Side-chain replacements in a nanobody against a TusA family sulfurtransferase

A proline, set just after a cysteine where a loop runs into a helix, is the landmark of this binding site. It belongs to the target, a TusA family sulfurtransferase from Pseudomonadota, and the binder facing it is a nanobody. Every effect described here is judged from a predicted complex, so structures and outcomes alike are computed, not measured.

Target sequence: MDFFMSDVQTIDARGKRCPMPVLMAKRAINEGALSSSLEIWVTDPSAPEDFETFARLEGHTVSWEQRDQMVAITLRLSSCAFGENP

Starting nanobody: AVQLQASGGGFVQPGGSLRLSCAASGFDFNYHVIGWFRQAPGKEREFVSSIFGLINYRNYADSVKGRFTISRDNSKNTVYLQMNSLRAEDTATYYCAKESDGESDIVYSYWGQGTQVTVSS

Predicted starting complex, target first:
Amino acid sequence: MDFFMSDVQTIDARGKRCPMPVLMAKRAINEGALSSSLEIWVTDPSAPEDFETFARLEGHTVSWEQRDQMVAITLRLSSCAFGENP
Amino acid sequence: AVQLQASGGGFVQPGGSLRLSCAASGFDFNYHVIGWFRQAPGKEREFVSSIFGLINYRNYADSVKGRFTISRDNSKNTVYLQMNSLRAEDTATYYCAKESDGESDIVYSYWGQGTQVTVSS
Repeated sequence: MDFFMSDVQTIDARGKRCPMPVLMAKRAINEGALSSSLEIWVTDPSAPEDFETFARLEGHTVSWEQRDQMVAITLRLSSCAFGENP
Repeated sequence: AVQLQASGGGFVQPGGSLRLSCAASGFDFNYHVIGWFRQAPGKEREFVSSIFGLINYRNYADSVKGRFTISRDNSKNTVYLQMNSLRAEDTATYYCAKESDGESDIVYSYWGQGTQVTVSS
């Protein structure tokens, strides 16, 4: 599948089993130079729930959609790193 | 610097229990996979259990399922392995390890010193 992505960082985690897809996303976030969103491609059936847990604990927003032989998870990163509201 | 300290090993009778501790420093253990491994004399090091706090992930080797429980205490940055119903086959040096930045697999590059568990009558 070929897309021209303008503002979304894509992570290919197809074939990876829990907890590897979340670990790959976390590492991308921690290594800097991020878009405001990540798209993670997964095939592990547990990955959507794993990302829902991760997003809730870290304050991100998550959605996902089934594609042919994979799931595309969209993770929108929070600008509020510590859960504080100004 | 990343440091891991395993402790809590000892001698125990078959059917007994031990609780191992892995105290971590130099990193926040919730953001990394922490694993327990063991090695008996003349055997390869084998996976026992792992934990990843950011998604409440826990995994166990088939040989220990139902007998061992991995847990964490965030206030002490410490991972525990509760070992129940111990058998002679559980005799080994136990190690805790932290994953490193593996690209395609979980790779354990930071290892604590081992703690000896001996199960014998």

Numbering runs sequentially along each chain and follows no antibody scheme. Replacements are always in the nanobody, whose three binding loops are CDR1, CDR2 and CDR3. Each variant is built from and compared with the template, meaning the best design so far.

The first variant is V33→I, which adds one carbon to a CDR1 valine resting on target L23. It is predicted to be deleterious, and the starting design remains the template. The nanobody cannot be placed reliably on the target, so there are no new contacts to explain why.

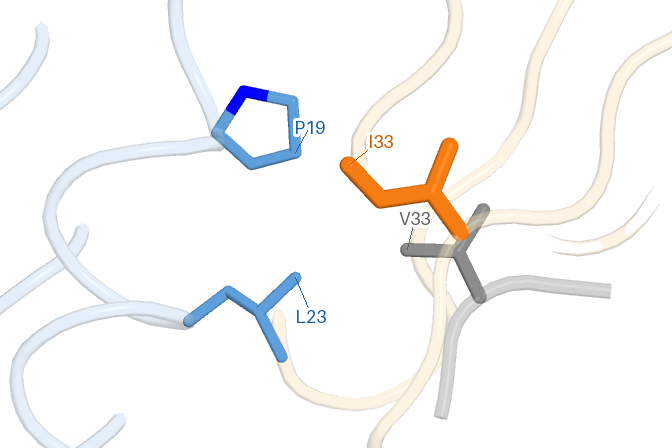
V33→I beside target P19 and L23, with the old side chain in gray, the new one in orange and target residues in blue. Only one of the repeated predictions is pictured each time, with dashes for its possible hydrogen bonds; the text counts only contacts that most of the models share.

The next variant combines Y31→D in CDR1 with S104→T and I106→L in CDR3. Y31 lies against target K26 and E58 and hydrogen bonds to both, S104 has a backbone hydrogen bond to target K16, and I106 covers target P19, M20 and L23. The combination is predicted to be beneficial and becomes the template. D31 forms a salt bridge with target K26, though it sits near the like charge of E58. T104 adds a hydrogen bond to target K16 and touches M24, while L106 keeps only target M20. Elsewhere, binder D105 pairs with target K16, binder E103 bonds to target R27 and binder L54 reaches target E58. Better engagement of the target's basic residues may be the reason, but no single replacement can take the credit.

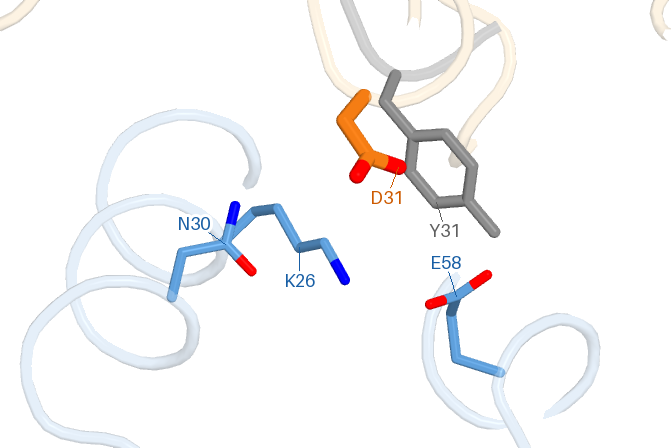
Y31→D with target K26, N30 and E58.

Y57→R puts a positive charge in place of a CDR2 ring that lies on target C18 and P19. The prediction is neutral, so the template keeps its tyrosine. The arginine holds on to target P19 and forms a salt bridge with D50, but leaves C18. Other contacts go too, including the salt bridge from binder D31 to target K26, and the gains and losses appear to cancel.

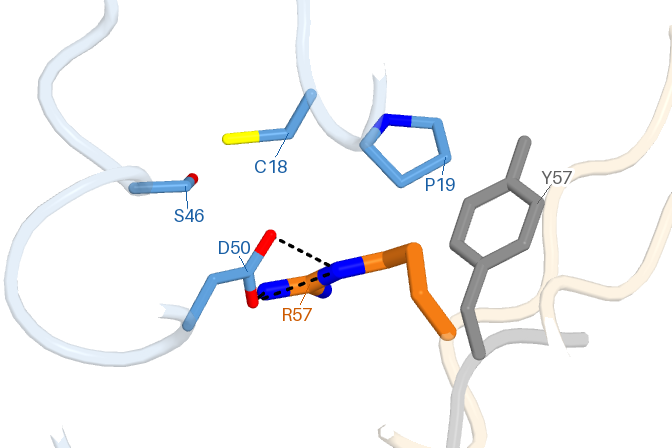
Y57→R with target C18, P19, S46 and D50.

V33→I is now made in the current template, where the valine only grazes target P19 and L23. Here it is predicted to be beneficial, and it is carried forward. The isoleucine settles against both residues, which seems to outweigh the loss of the D31 salt bridge and a T104 backbone bond on the binder. One possible reason for the reversal is that I106→L has withdrawn from those same two target residues, leaving room to fill. The value of a replacement can depend on its neighbours.

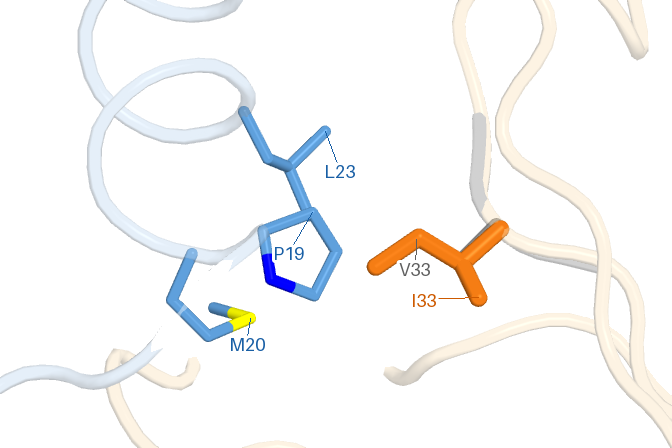
V33→I with target P19, M20 and L23.

In CDR3, E103→S shortens a residue that makes a backbone hydrogen bond to target R27. This is predicted to be neutral, and E103 stays. Serine makes the same bond, as one would expect if the contact needs little from the binder's side chain.

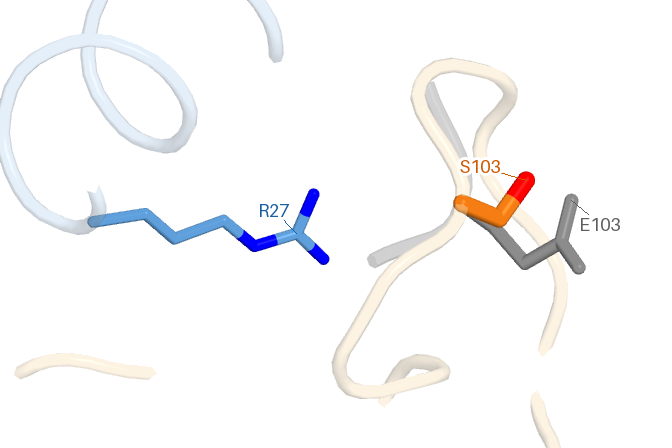
E103→S with target R27.

N30→D adds a negative charge at a CDR1 position that has no lasting contact with the target. The predicted effect is neutral and the template is unchanged. The aspartate finds no partner either, which probably explains the indifference.

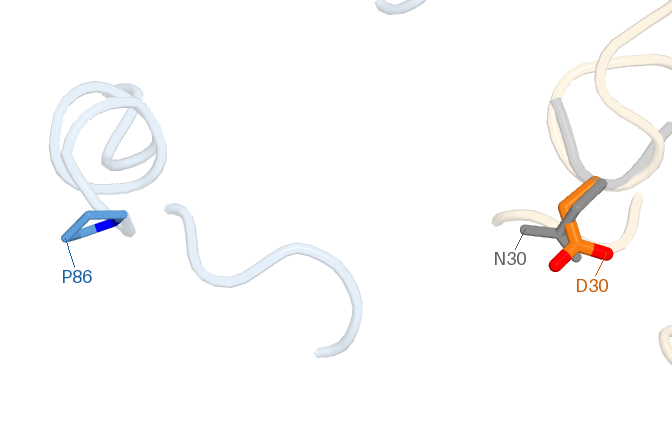
Binder N30→D with target P86.

Another CDR1 variant pairs N30→T, at that uninvolved position, with I33→P, where the isoleucine sits on target P19 and L23. Together they are predicted to be strongly deleterious and are dropped. T30 makes no steady contact, and P33 retains only target L23. Binder I55 also slips off target T53, and binder T104 off target M24. Proline is the likelier cause, since it is shorter and constrains the backbone, though this variant does not isolate it.

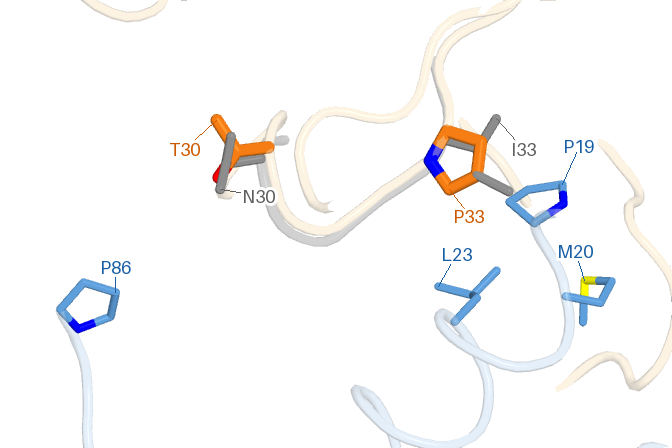
I33→P and N30→T with target P19, M20, L23 and P86.

I55→E, Y57→W and E103→W come together. In CDR2, I55 nestles among target V22, D50, T53 and F54, and Y57 covers target C18 and P19; in CDR3, E103 has its backbone bond to target R27. The set is predicted to be strongly deleterious and is not kept. No trustworthy arrangement of the complex emerges. A glutamate in a largely nonpolar niche beside target D50 is a plausible problem, but either bulky tryptophan could contribute.

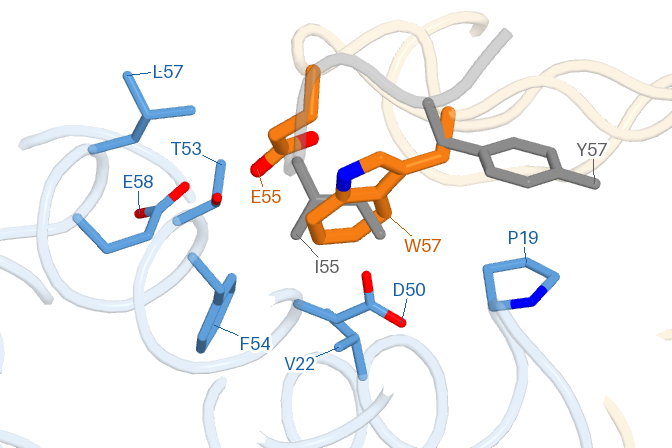
I55→E and Y57→W with target residues including P19, V22, D50, T53 and F54.

N30→S, again at the binder position without a partner, accompanies L54→H in CDR2, where the leucine leans on target K26, F54 and E58. The prediction is strongly deleterious, so the template stands. S30 stays clear of the target, while the histidine keeps all the leucine's neighbours and adds a hydrogen bond to target E58. Binder D31 even regains its salt bridge. The contacts do not explain this result, although burying a polar ring in place of leucine may carry a cost.

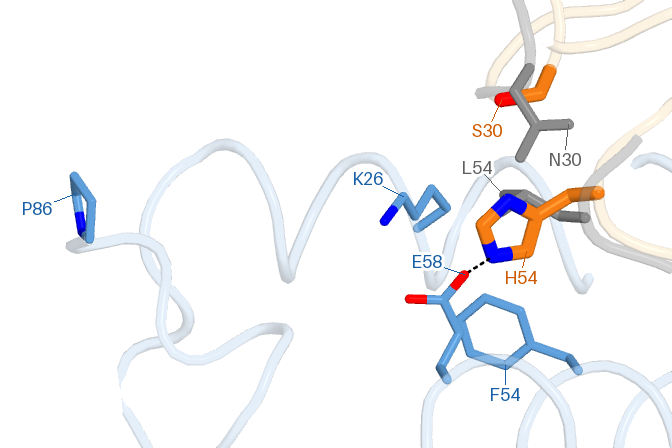
L54→H and N30→S with target K26, F54, E58 and P86.

F52→Y, L54→D and N56→D all fall in CDR2. F52 lies across target P19, V22 and L23, L54 meets target K26, F54 and E58, and N56 just brushes target L57. This variant is predicted to be strongly deleterious and is set aside. Y52 keeps the same partners and D56 has none. D54 still touches target F54 and forms a salt bridge with K26, but comes close to the negative E58. Both polar residues tried at binder position 54 thus occur in poor variants, which suggests a preference for a nonpolar side chain, though neither is tested alone.

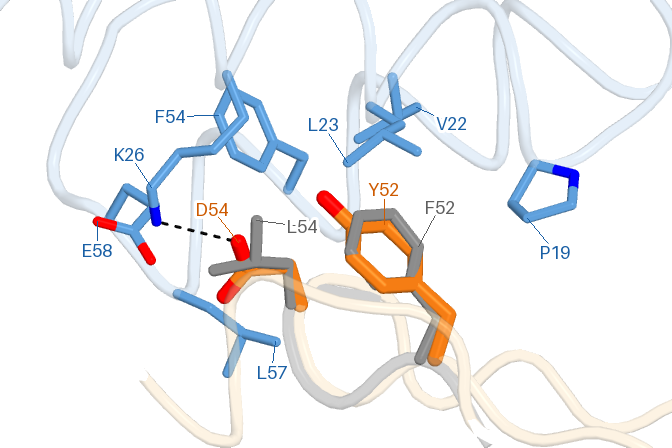
L54→D and F52→Y with target P19, V22, L23, K26, F54, L57 and E58.

F52→L removes the ring from target P19, V22 and L23, while T104→D replaces a threonine that hydrogen bonds to target K16 and touches both K16 and M24. The pair is predicted to be deleterious, and neither is retained. L52 no longer reaches target V22. D104 keeps target M24 but loses K16, despite their opposite charges. Either loss could account for the decline.

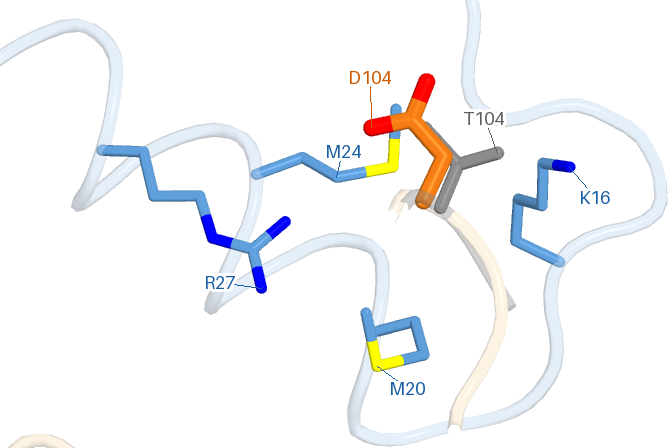
T104→D with target K16, M20, M24 and R27.

The next variant joins F52→M to D105→E and L106→G. In the template, F52 spans target P19, V22 and L23, D105 forms a salt bridge with target K16, and L106 rests on target M20. The predicted effect is strongly deleterious, leaving the template as it is. Methionine misses target V22, as leucine does. E105 switches to target R17 and touches M20, G106 makes no steady contact, and binder E99 loses target L23. Thinner hydrophobic packing and a shifted CDR3 may both play a part.

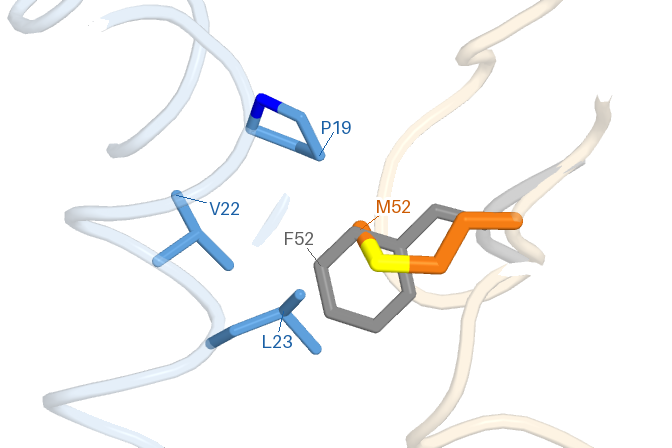
F52→M with target P19, V22 and L23.

I55→H alone changes the side chain that sits among target V22, D50, T53 and F54. It is predicted to be strongly deleterious, so isoleucine stays. The modelled complex is too uncertain to read contacts from, but the effect belongs to this one position. A flat, polar ring probably suits this niche less well than a branched hydrocarbon, which also fits the earlier variant containing I55→E.

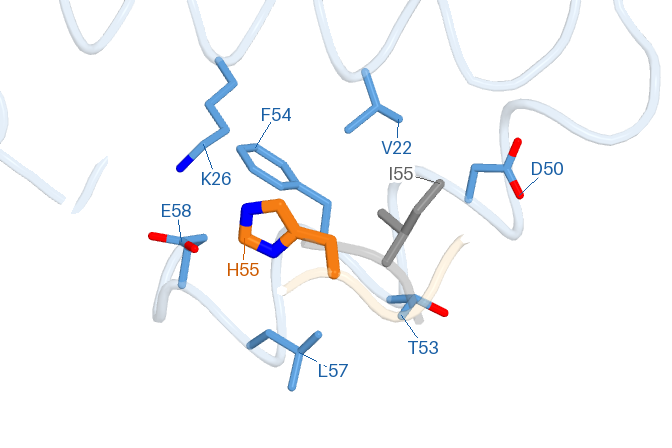
I55→H with target residues including V22, D50, T53 and F54.

I33→L and F52→Y are conservative replacements of two residues that share target P19 and L23, with F52 also touching target V22. They are predicted to be deleterious as a pair and are not adopted. L33 loses target L23, whereas Y52 keeps the phenylalanine's partners, and polar contacts rearrange around binder D31 and T104. Leucine's different branching may fit less well, or the tyrosine hydroxyl may be unwelcome on a nonpolar surface.

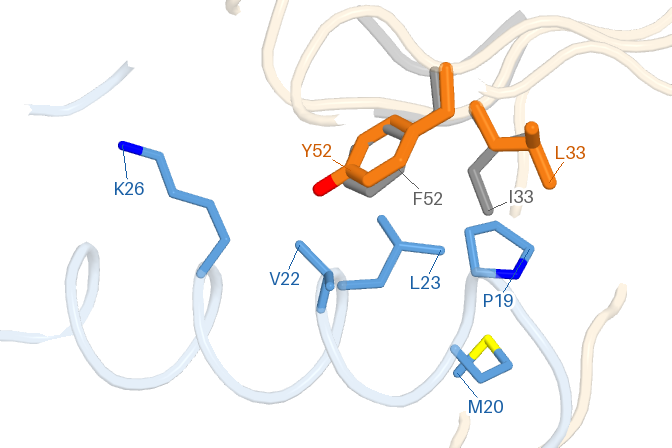
F52→Y and I33→L with target P19, M20, V22, L23 and K26.

In CDR3, E99→W is combined with G102→Q. E99 lies against target L23 and forms a salt bridge with target R27, which G102 only skims. The prediction is strongly deleterious, and the template is kept. The nanobody has no dependable placement, so any reason is tentative: tryptophan removes a charge partner for the arginine and adds considerable bulk, but the glutamine cannot be cleared.

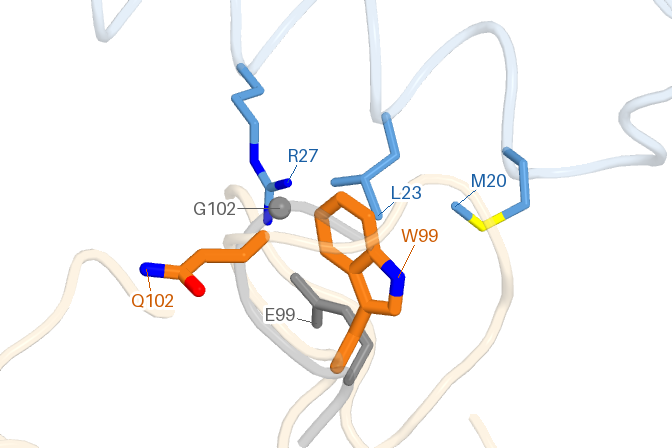
E99→W and G102→Q with target M20, L23 and R27.

D28→T alters a CDR1 residue with no stable target contact, and G102→E replaces the glycine that skims target R27. This pair is predicted to be beneficial and becomes the template. T28 remains out of contact and E102 hardly touches the arginine, but binder D101 gains a backbone hydrogen bond to it. Replacing a flexible glycine may steady the loop in a useful shape, although the two replacements are not tested separately.

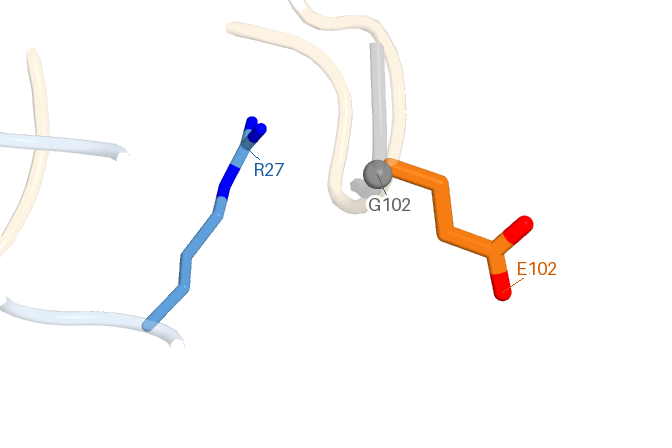
G102→E with target R27.

F52→K exchanges the ring on target P19, V22 and L23 for a flexible, positively charged chain. It is predicted to be strongly deleterious, and phenylalanine remains. No convincing complex is obtained. These three nonpolar target residues offer nothing to compensate a buried charge, which is the likely reason.

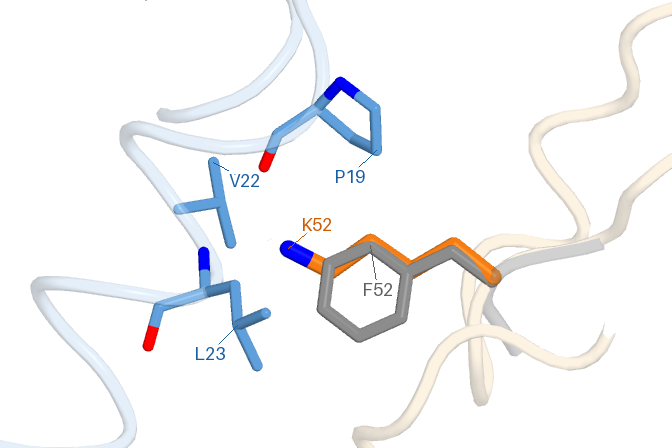
F52→K laid onto the template's pose, with target P19, V22 and L23.

T104→V, D105→Q and L106→W rewrite a stretch of CDR3. T104 hydrogen bonds to target K16 and touches M24, D105 pairs with the same lysine, and L106 contacts target M20. The three together are predicted to be strongly deleterious and are discarded. The binding geometry is left uncertain. Chemically, the variant removes both the hydroxyl and the charge available to the lysine, and the tryptophan may crowd the methionine.

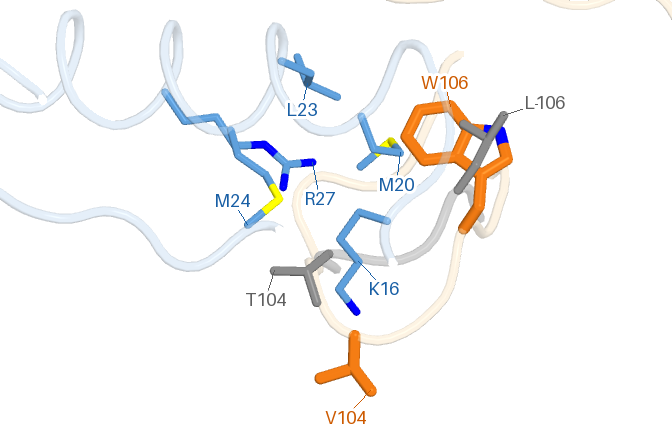
T104→V and L106→W laid onto the template's pose, with target K16, M20, L23, M24 and R27.

Y57→R returns, now with D105→G. The tyrosine lies on target C18 and P19, and the aspartate pairs with target K16. The predicted outcome is strongly deleterious, so the template holds. R57 again touches target P19 and bridges to D50, while G105 barely reaches target K16 and M20. Binder E99 gains a salt bridge with target R27. Since Y57→R alone is neutral on an earlier template, suspicion falls on the loss of D105, with the caution that the background has changed.

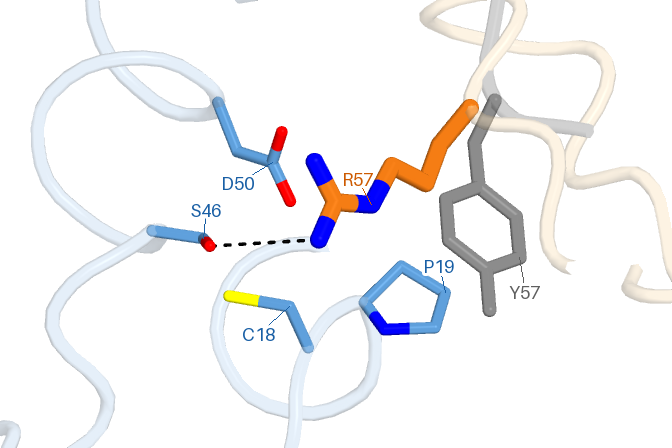
Y57→R among target C18, P19, S46 and D50.

The best design overall is the template carrying D28→T, Y31→D, V33→I, G102→E, S104→T and I106→L. Relative to the start, these replacements together are predicted to be strongly beneficial, and the interface is modelled with confidence.

Final nanobody: AVQLQASGGGFVQPGGSLRLSCAASGFTFNDHIIGWFRQAPGKEREFVSSIFGLINYRNYADSVKGRFTISRDNSKNTVYLQMNSLRAEDTATYYCAKESDEETDLVYSYWGQGTQVTVSS

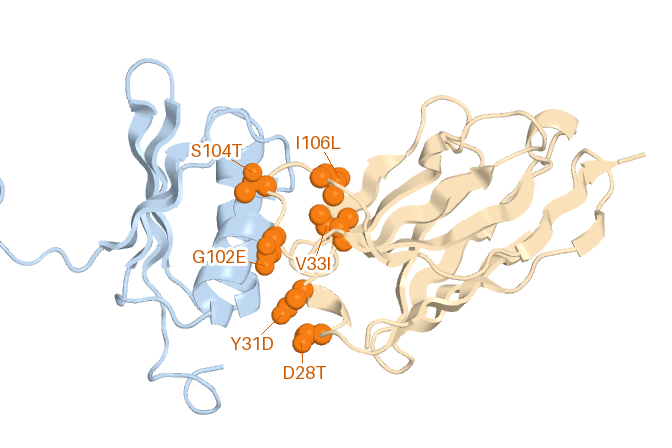
The whole final complex, with the target in pale blue, the binder in pale orange and side chains that differ from the start as orange spheres.

The predictions favor a binder that covers target P19, V22, L23 and F54 with well-fitted nonpolar side chains. On the nanobody, that means phenylalanine at 52, isoleucine at 55, leucine at 54 and, with suitable neighbours, isoleucine at 33. The evidence is most direct at 33, 52 and 55, where replacements are made singly. Tyrosine at 57 covers target C18 and P19, though arginine is tolerated there in one background.

Around this core, the predictions favor polar partners for the target's basic residues. Binder T104 and D105 offer a hydroxyl and a negative charge to target K16, binder D31 sits against target K26 and hydrogen bonds to target N30, and binder S100, D101 and E103 hold target R27 through backbone hydrogen bonds. Binder E99 and L106 extend the packing over target L23 and M20, while binder positions 30 and 103 each accept a modest change. The things to avoid are charged or polar side chains at 52, 54 and 55 and, less certainly, proline at 33, tryptophan in CDR3 and glycine at 105 or 106. An added salt bridge or hydrogen bond is not enough to expect a better design if it comes at the expense of the nonpolar core.